The target is a TorD/DmsD family molecular chaperone from Eggerthellaceae, or possibly one domain of it.

Target sequence: MNEERIEELEGAASLYAFLSSVFLTLPDKEFLDSLASLDPEPTESAGYNAIVAYARDIAGQDHEEALMELARDRARLMRGANNEGMEPPYESLYVKAGTQSNIMNGSINRFFADAGFAKSSEVKDAPEQLGVEINFAATLMQHEAVALREDDAESAGYWREMRERFREQHLGRWAHAYAKAMHEHANTKFYQGVALLIEEAV

Starting nanobody, numbered sequentially along the chain like the target: QVQLVESGGGLVQPGGSLRLSCAASRSINVFSAVGWYRQAPGKERESVASHFGRGLTIYADSVKGRFTISRDNAKNTVYLQMNSLKPEDTAVYYCTTRLGIGSVRSWGQGTQVTVSS

Backbone model:
Amino acid sequence: MNEERIEELEGAASLYAFLSSVFLTLPDKEFLDSLASLDPEPTESAGYNAIVAYARDIAGQDHEEALMELARDRARLMRGANNEGMEPPYESLYVKAGTQSNIMNGSINRFFADAGFAKSSEVKDAPEQLGVEINFAATLMQHEAVALREDDAESAGYWREMRERFREQHLGRWAHAYAKAMHEHANTKFYQGVALLIEEAV
Amino acid sequence: QVQLVESGGGLVQPGGSLRLSCAASRSINVFSAVGWYRQAPGKERESVASHFGRGLTIYADSVKGRFTISRDNAKNTVYLQMNSLKPEDTAVYYCTTRLGIGSVRSWGQGTQVTVSS
Repeated sequence: MNEERIEELEGAASLYAFLSSVFLTLPDKEFLDSLASLDPEPTESAGYNAIVAYARDIAGQDHEEALMELARDRARLMRGANNEGMEPPYESLYVKAGTQSNIMNGSINRFFADAGFAKSSEVKDAPEQLGVEINFAATLMQHEAVALREDDAESAGYWREMRERFREQHLGRWAHAYAKAMHEHANTKFYQGVALLIEEAV
Repeated sequence: QVQLVESGGGLVQPGGSLRLSCAASRSINVFSAVGWYRQAPGKERESVASHFGRGLTIYADSVKGRFTISRDNAKNTVYLQMNSLKPEDTAVYYCTTRLGIGSVRSWGQGTQVTVSS
């Protein structure tokens, strides 16, 4: 049993869960308040450091104003700062298969079925949306970690292989391209940091 | 270190419900993961439910549709709502957390759930 491997997977799953939530959930006051509790010590992660820097910048600001700033930046990024290489965060818009969105979503839904995965009922985004794909990848990482903790190498291998195939066939084909565009177009250190985290971890 | 205190276990008839609570001694943030494991007599400890950050949830197949994990950030508390309980759900249930990036996982001492006639 490799305890170090389990810790790496669980850490990655936690980070992926955070990243997916950025794309699936609107920022609110509770979210801003939670940023103040982040550890201020510098890390090797430029993305994390940027988010901590943002949290420090807004500590002396009115939270309503900071929240509006985040919501406006998010809305721009989710609609795409379009026409100059940034589209909304949907895989079919970045991979140019000549294939329609419904075919892309069908492919992703087969992965979901094979994994027994169901989106939360509150998530209305299509399977090909970046937050949904990252959420699914986080799920696969946690399943692998659980299998390893239960000393079930065969199940762990199943989850690892599925995660690798999903990255190769879907998430890994476009996430960095979106993140680079996001970094270029974000108006806040927060979303610049999110973009960097995607490049570092996805 | 975070201290975790579970409560809400007990004896219940098949088909019944219980709600487990887990109080954490420190704040849970956007990078935190929480979960429930269980261990039945003579069996390995197994994952039941996991909840990450702002809404990613993962359930064991054996409990999907019957169990719901949730959290209340204002109270630093995690819940496990268990419905349609079966004798197979009899176990000691453990709360577990990782507070953030680089944190080590912590475990509670467990609470007994017994489902029998």

All structures and binding effects described here are predicted by computation, not measured in the laboratory.

## Mutant 1: V30F

Given V30F, the mutant is expected to fall far short of the starting design in binding the target. Binder Val30, in CDR1, rests against target Phe18 and Phe31. With phenylalanine there, no reliable pose emerges, so the larger ring may be hard to accommodate. Valine stays.

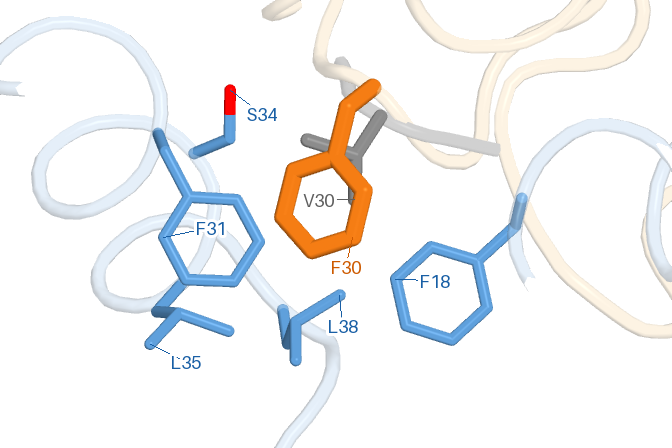
V30F near target Phe18, Phe31 and Leu38, with the old side chain gray, the new one orange and target residues blue. Here and below, any dashes link polar atoms that lie close in one sampled model; the text counts only contacts that most of the models share.

## Mutant 2: V30S+I58Q

If V30S+I58Q goes ahead, the starting design is predicted to remain much the better binder. The pair replaces Val30 and CDR2 residue Ile58, which lies against target Thr139 and Gln142, with polar residues. The mutant cannot be placed with confidence. Lost nonpolar packing is a plausible cause, though neither substitution is isolated.

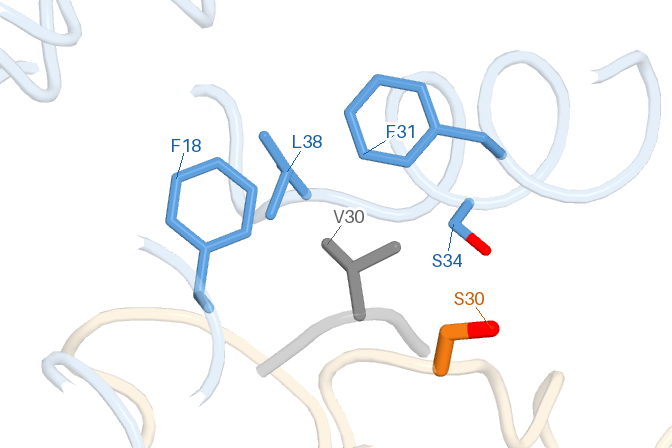
V30S beside target Phe18, Phe31, Ser34 and Leu38.

## Mutant 3: G55F

For binding to the target, G55F is predicted to be beneficial. Binder Gly55, in CDR2, has no lasting contact, whereas phenylalanine reaches target Ser21, Leu24, Thr25 and Val123, and its backbone hydrogen-bonds to Asn135. Neighboring binder Arg54 trades contacts with target Leu26 and Phe31 for a salt bridge to Glu122. The gain probably comes from covering an unused, partly nonpolar surface. G55F is carried forward.

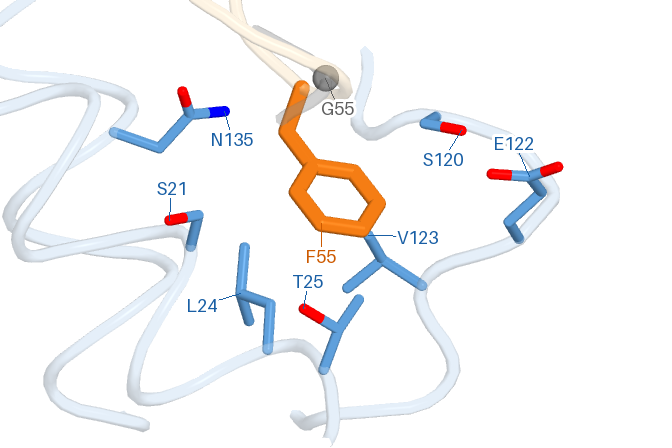
G55F among target Ser21, Leu24, Thr25, Val123 and Asn135.

## Mutant 4: V30L+R98L

With V30L+R98L, the binder's predicted affinity holds about steady. Leu30 meets the same target residues as valine: Phe18, Phe31 and Ser34. In CDR3, Leu98 loses the arginine's salt bridge to target Glu7 and its contact with Gly11, but still touches Glu10. The bridge appears dispensable in this setting, unless the two changes offset each other. Neither is kept.

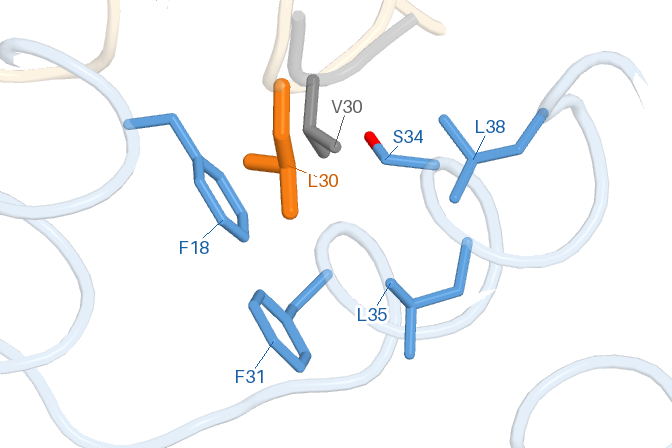
V30L beside target Phe18, Phe31 and Ser34.

## Mutant 5: L56I+V104A

Relative to the best design so far, L56I+V104A probably binds about the same. In CDR2, Ile56 keeps the leucine's contact with target Ala17 and exchanges Ala138 and Thr139 for Asn135. CDR3 position 104 has no persistent contact as valine or alanine. The packing seems rearranged without being improved, and the pair is set aside.

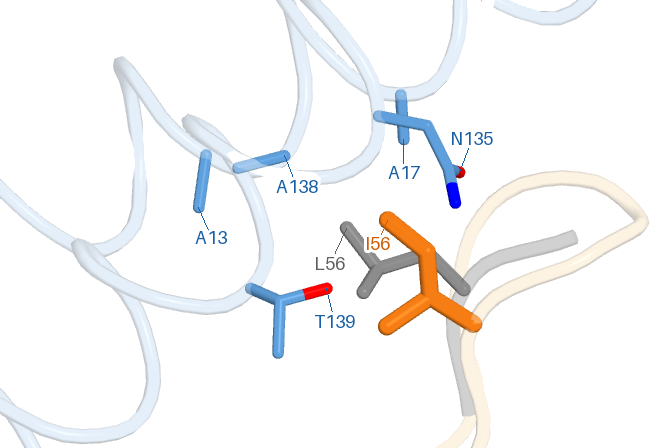
L56I near target Ala17, Asn135, Ala138 and Thr139.

## Mutant 6: G100S+R105S

Given G100S+R105S, the mutant is expected to surpass the best design so far. Both positions lie in CDR3. Binder Arg105 forms a salt bridge with target Glu10 but also sits near the like charge of Arg149; serine instead hydrogen-bonds to Glu7. Ser100 just grazes target Leu38, where glycine had no steady contact. Meanwhile binder Arg54 switches from target Glu122 to Asp28 and Glu30.

Relief of charge repulsion may outweigh the lost bridge at position 105, but the credit belongs to the pair, and both serines are retained.

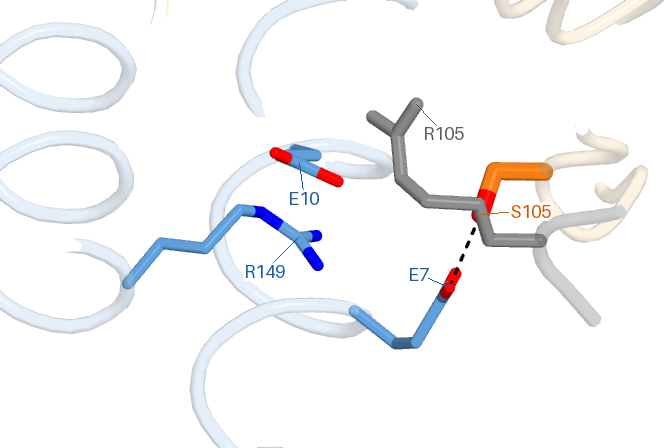
R105S with target Glu7, Glu10 and Arg149.

## Mutant 7: L56E+I101P

If L56E+I101P goes ahead, the best design so far is predicted to be outperformed. In CDR3, Pro101 keeps the isoleucine's contact with target Phe18 and exchanges Tyr48 for Leu15 and Leu38. Glu56 moves to target Asn135, leaving Ala138 and Thr139, which binder Phe52 now covers. Binder Val30 and Phe31 each lose some packing.

Proline suits a nonpolar patch and may stiffen the loop, while glutamate has no evident charge partner. Their separate contributions are unknown, and both are carried forward.

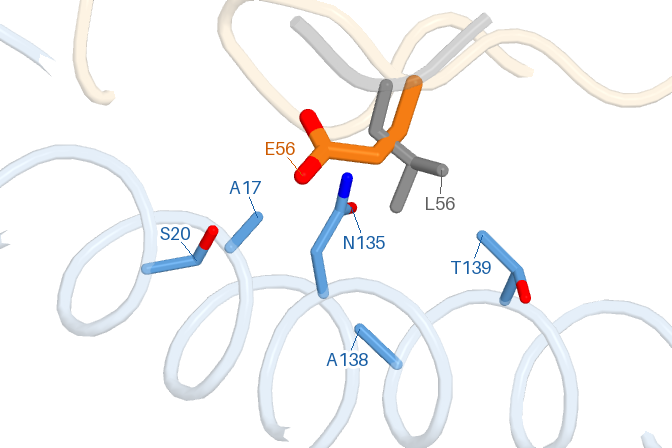
L56E near target Asn135, Ala138 and Thr139.

## Mutant 8: V30N+S103G

For binding to the target, V30N+S103G is predicted to be very harmful. Binder Val30 now lies against target Glu30, with a backbone hydrogen bond to Ser34; the Asn30 backbone bonds to Ser21 instead. In CDR3, Gly103 loses the serine's faint contact with target Glu7. The whole pose shifts, pulling binder Phe31 off target Ser34 and Leu35. Glycine may loosen CDR3, but this mutant alone cannot assign the cause. The pair is dropped.

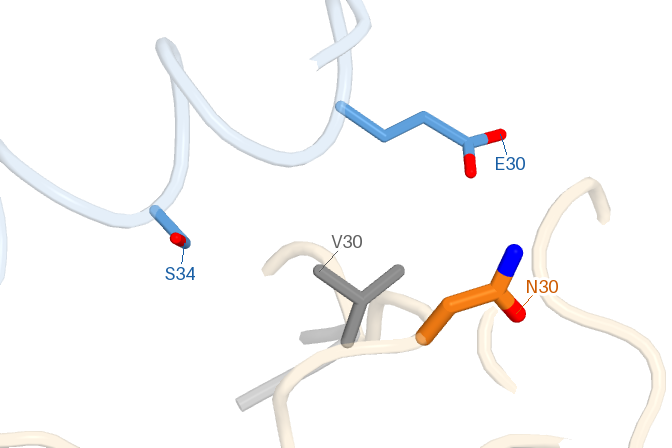
V30N with target Glu30 and Ser34.

## Mutant 9: A33S

When A33S modifies the binder, its computed affinity is essentially unchanged. This CDR1 position only brushes target Ser14 with either side chain, and the added hydroxyl finds no partner on the target. Alanine remains.

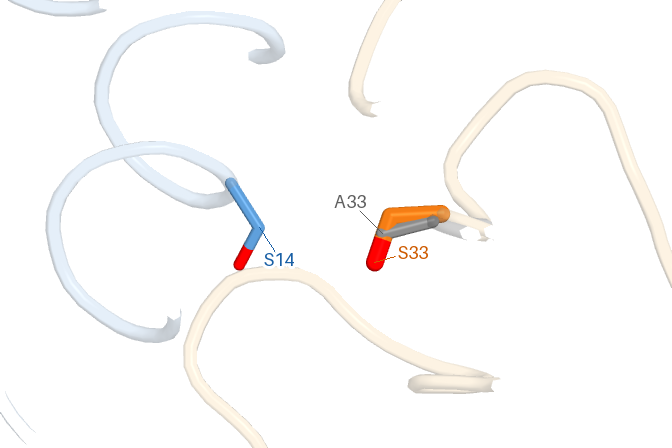
A33S beside target Ser14.

## Mutant 10: V30N

Relative to the best design so far, V30N probably binds about equally well. Asn30 preserves the backbone hydrogen bond to target Ser34 and replaces the valine's packing against Glu30 with a hydrogen bond. Position 30 thus tolerates a polar residue in this design, which implicates S103G, alone or in combination, in the large loss of mutant 8. Valine is kept.

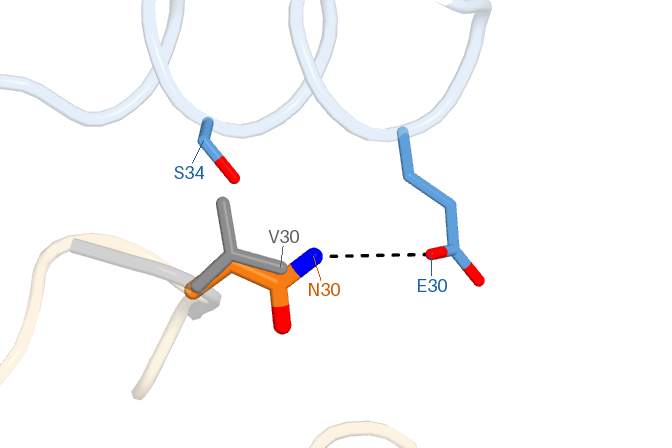
V30N next to target Glu30 and Ser34.

## Mutant 11: F52E+I58F

Given F52E+I58F, the mutant is expected to bind far more weakly than the best design so far. Binder Phe52, in CDR2, sits against target Ala13, Ala138, Thr139 and Gln142, whereas glutamate only skims Ser14, Ala17 and Gln142. Phe58 keeps the isoleucine's partners, target Thr139, Gln142 and His143. Replacing a well-packed ring with a charge is the likelier cause, although the bulk of Phe58 may contribute. Neither is adopted.

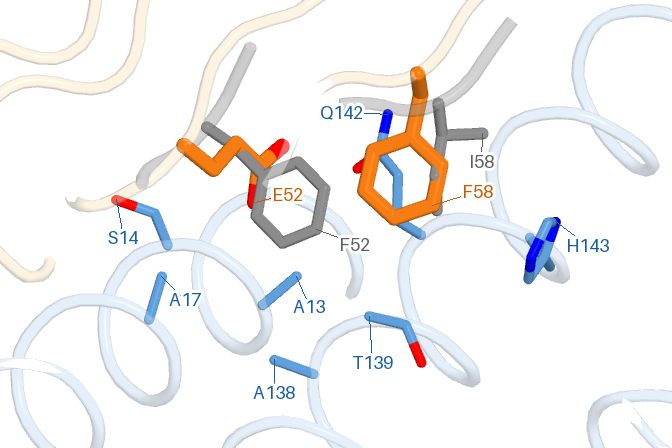
F52E+I58F facing target Ala13, Ala138, Thr139, Gln142 and His143.

## Mutant 12: F31M

If F31M goes ahead, the best design so far is predicted to be roughly matched. Binder Phe31, in CDR1, lies against target Phe18, Phe31, Ser34 and Leu35. Methionine keeps these contacts and adds Leu38, while binder Val30 loses its backbone bond to Ser34. A flexible nonpolar chain apparently serves as well as a ring here. Phenylalanine stays.

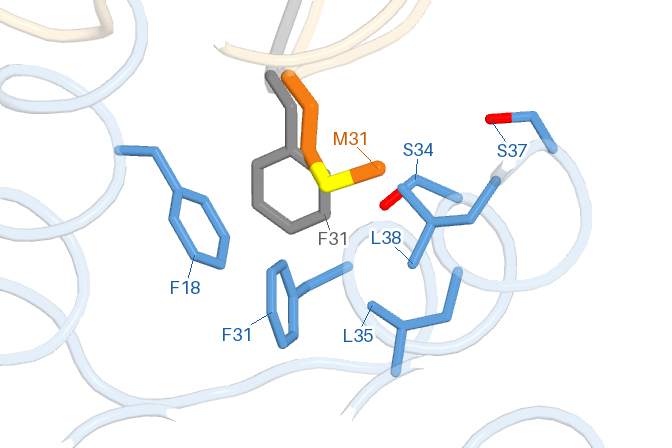
F31M among target Phe18, Phe31, Ser34, Leu35 and Leu38.

## Mutant 13: R98L+S100I

For binding to the target, R98L+S100I is predicted to be highly damaging. Binder Arg98 now forms salt bridges with target Glu7 and Glu10, and Ser100 hydrogen-bonds to the backbone of Asp39. Neither new side chain can make such bonds, and no dependable pose is found. Since R98L was tolerated in mutant 4, either Ile100 fits poorly or the arginine matters more in the remodeled CDR3. Both substitutions are discarded.

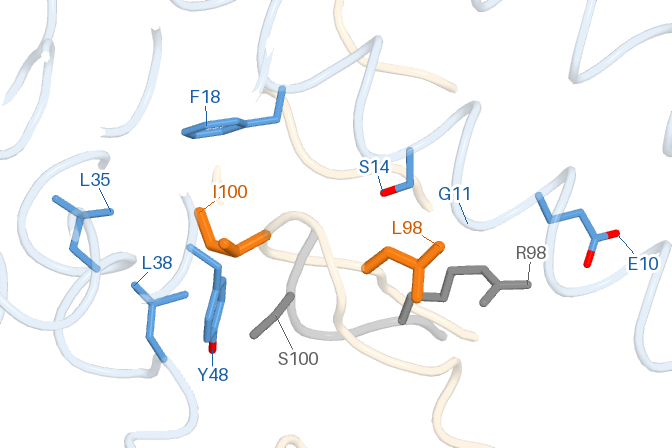
R98L+S100I near target Glu10, Gly11, Phe18 and Leu38.

## Mutant 14: I58V+P101G

Through I58V+P101G, the binder's predicted affinity falls sharply. Valine shortens the side chain facing target Thr139, Gln142 and His143, and glycine removes the ring lying on Leu15, Phe18 and Leu38. The resulting pose is too uncertain to interpret. Reduced packing and a more mobile CDR3 could both contribute, and the pair is not kept.

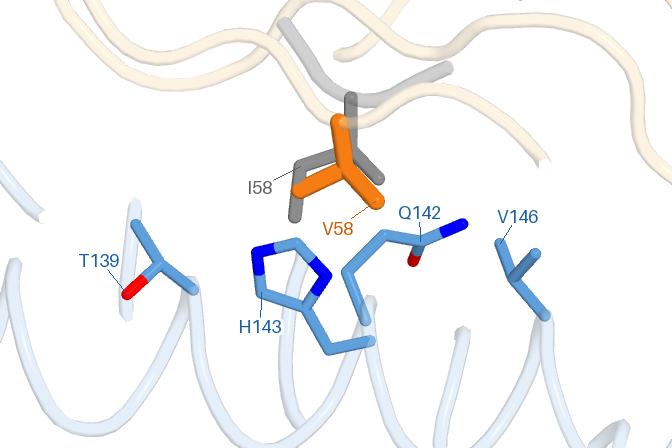
I58V beside target Thr139, Gln142 and His143.

## Mutant 15: F31D+V104L

Relative to the best design so far, F31D+V104L probably binds much worse. Aspartate puts a charge where binder Phe31 meets the nonpolar target residues Phe18, Phe31 and Leu35, while Val104 has only a glancing contact with target Glu7. No trustworthy pose results. The cost of burying a carboxylate is the more plausible explanation, though it is not tested alone. The design is left unchanged.

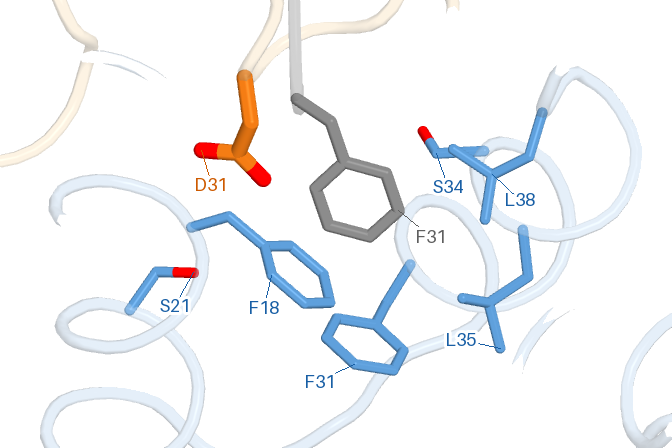
F31D, laid onto the earlier design's pose, with target Phe18, Phe31, Leu35 and Leu38.

## Mutant 16: F52W+S105N

Given F52W+S105N, the mutant is expected to fall well short of the best design so far. Trp52 keeps target Ala13 and Gln142 but leaves Ala138 and Thr139 for Glu10 and Ser14. Asn105 retains the backbone hydrogen bond to target Glu7 but loses the side-chain one. Binder Glu56 and Ile58 also part from target Asn135 and Thr139, respectively. The larger ring may unseat CDR2, with the lost bond possibly adding to the cost. Neither change is retained.

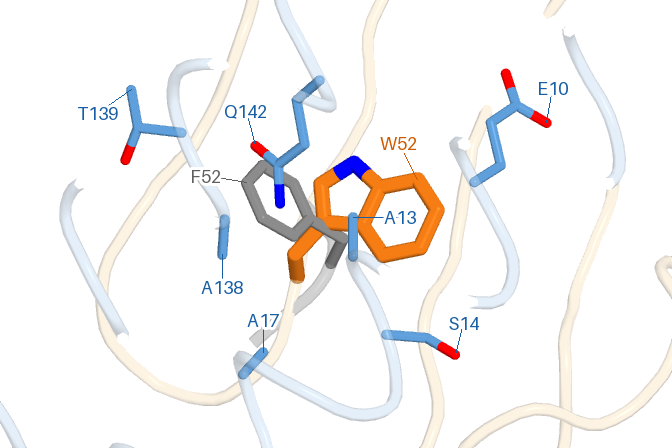
F52W among target Glu10, Ala13, Ser14, Ala138, Thr139 and Gln142.

## Mutant 17: F52Y

If F52Y goes ahead, the best design so far is predicted to remain the better binder. Like tryptophan, tyrosine leaves target Ala138 and Thr139 for Glu10 and Ser14. Binder Ser50 loses its hydrogen bond to target Gln142, and Ile58 its contact with Thr139. Since only a hydroxyl is added, the site appears to fit phenylalanine closely, disfavoring extra size or polarity. Phe52 stays.

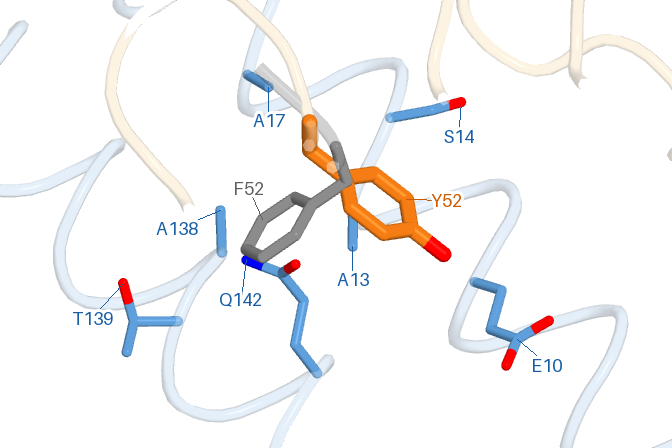
F52Y among target Glu10, Ala13, Ser14, Ala138, Thr139 and Gln142.

## What the predictions favor

The best design overall is mutant 7, which carries G55F+L56E+G100S+I101P+R105S. It has a confidently modeled interface and is predicted to bind far better than the starting nanobody.

Final sequence: QVQLVESGGGLVQPGGSLRLSCAASRSINVFSAVGWYRQAPGKERESVASHFGRFETIYADSVKGRFTISRDNAKNTVYLQMNSLKPEDTAVYYCTTRLSPGSVSSWGQGTQVTVSS

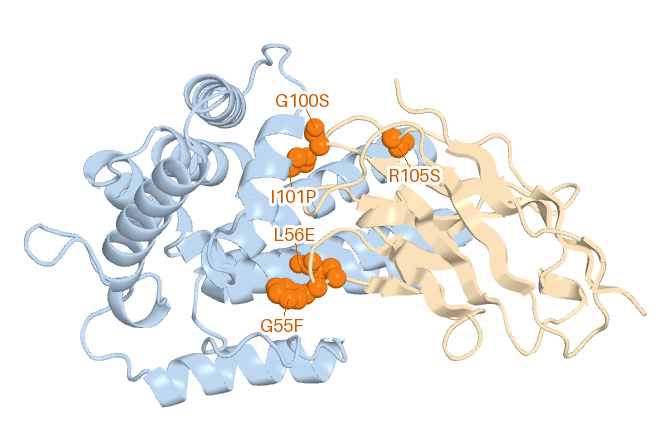
The final complex, with the target pale blue, the binder pale orange and side chains that differ from the start as orange spheres.

The predictions favor nonpolar packing from all three loops. In CDR2, Phe52 fits against target Ala13, Ala138, Thr139 and Gln142, flanked by Ile58 and by the hydrogen bond from Ser50 to target Gln142. Phe55, the only improvement traced to a single substitution, extends the interface to target Leu24, Thr25 and Val123. Around target Phe18, binder position 31 suits phenylalanine or methionine, and Pro101 covers the adjoining target leucines.

The acidic target residues Glu7 and Glu10 favor polar partners: binder Arg98 supplies salt bridges, and Ser105 bonds to Glu7 without placing a positive charge near target Arg149. Binder Ser100 adds a hydrogen bond to the target backbone at Asp39. Binder positions 33 and 56 seem more permissive, and position 30 accepts asparagine in the final design.

The predictions argue against phenylalanine at binder position 30 and larger or more polar residues at 52. On the weaker evidence of paired substitutions, they also disfavor an acidic residue at 31, glycine at 101 or 103, and replacing Arg98 and Ser100 together with nonpolar side chains.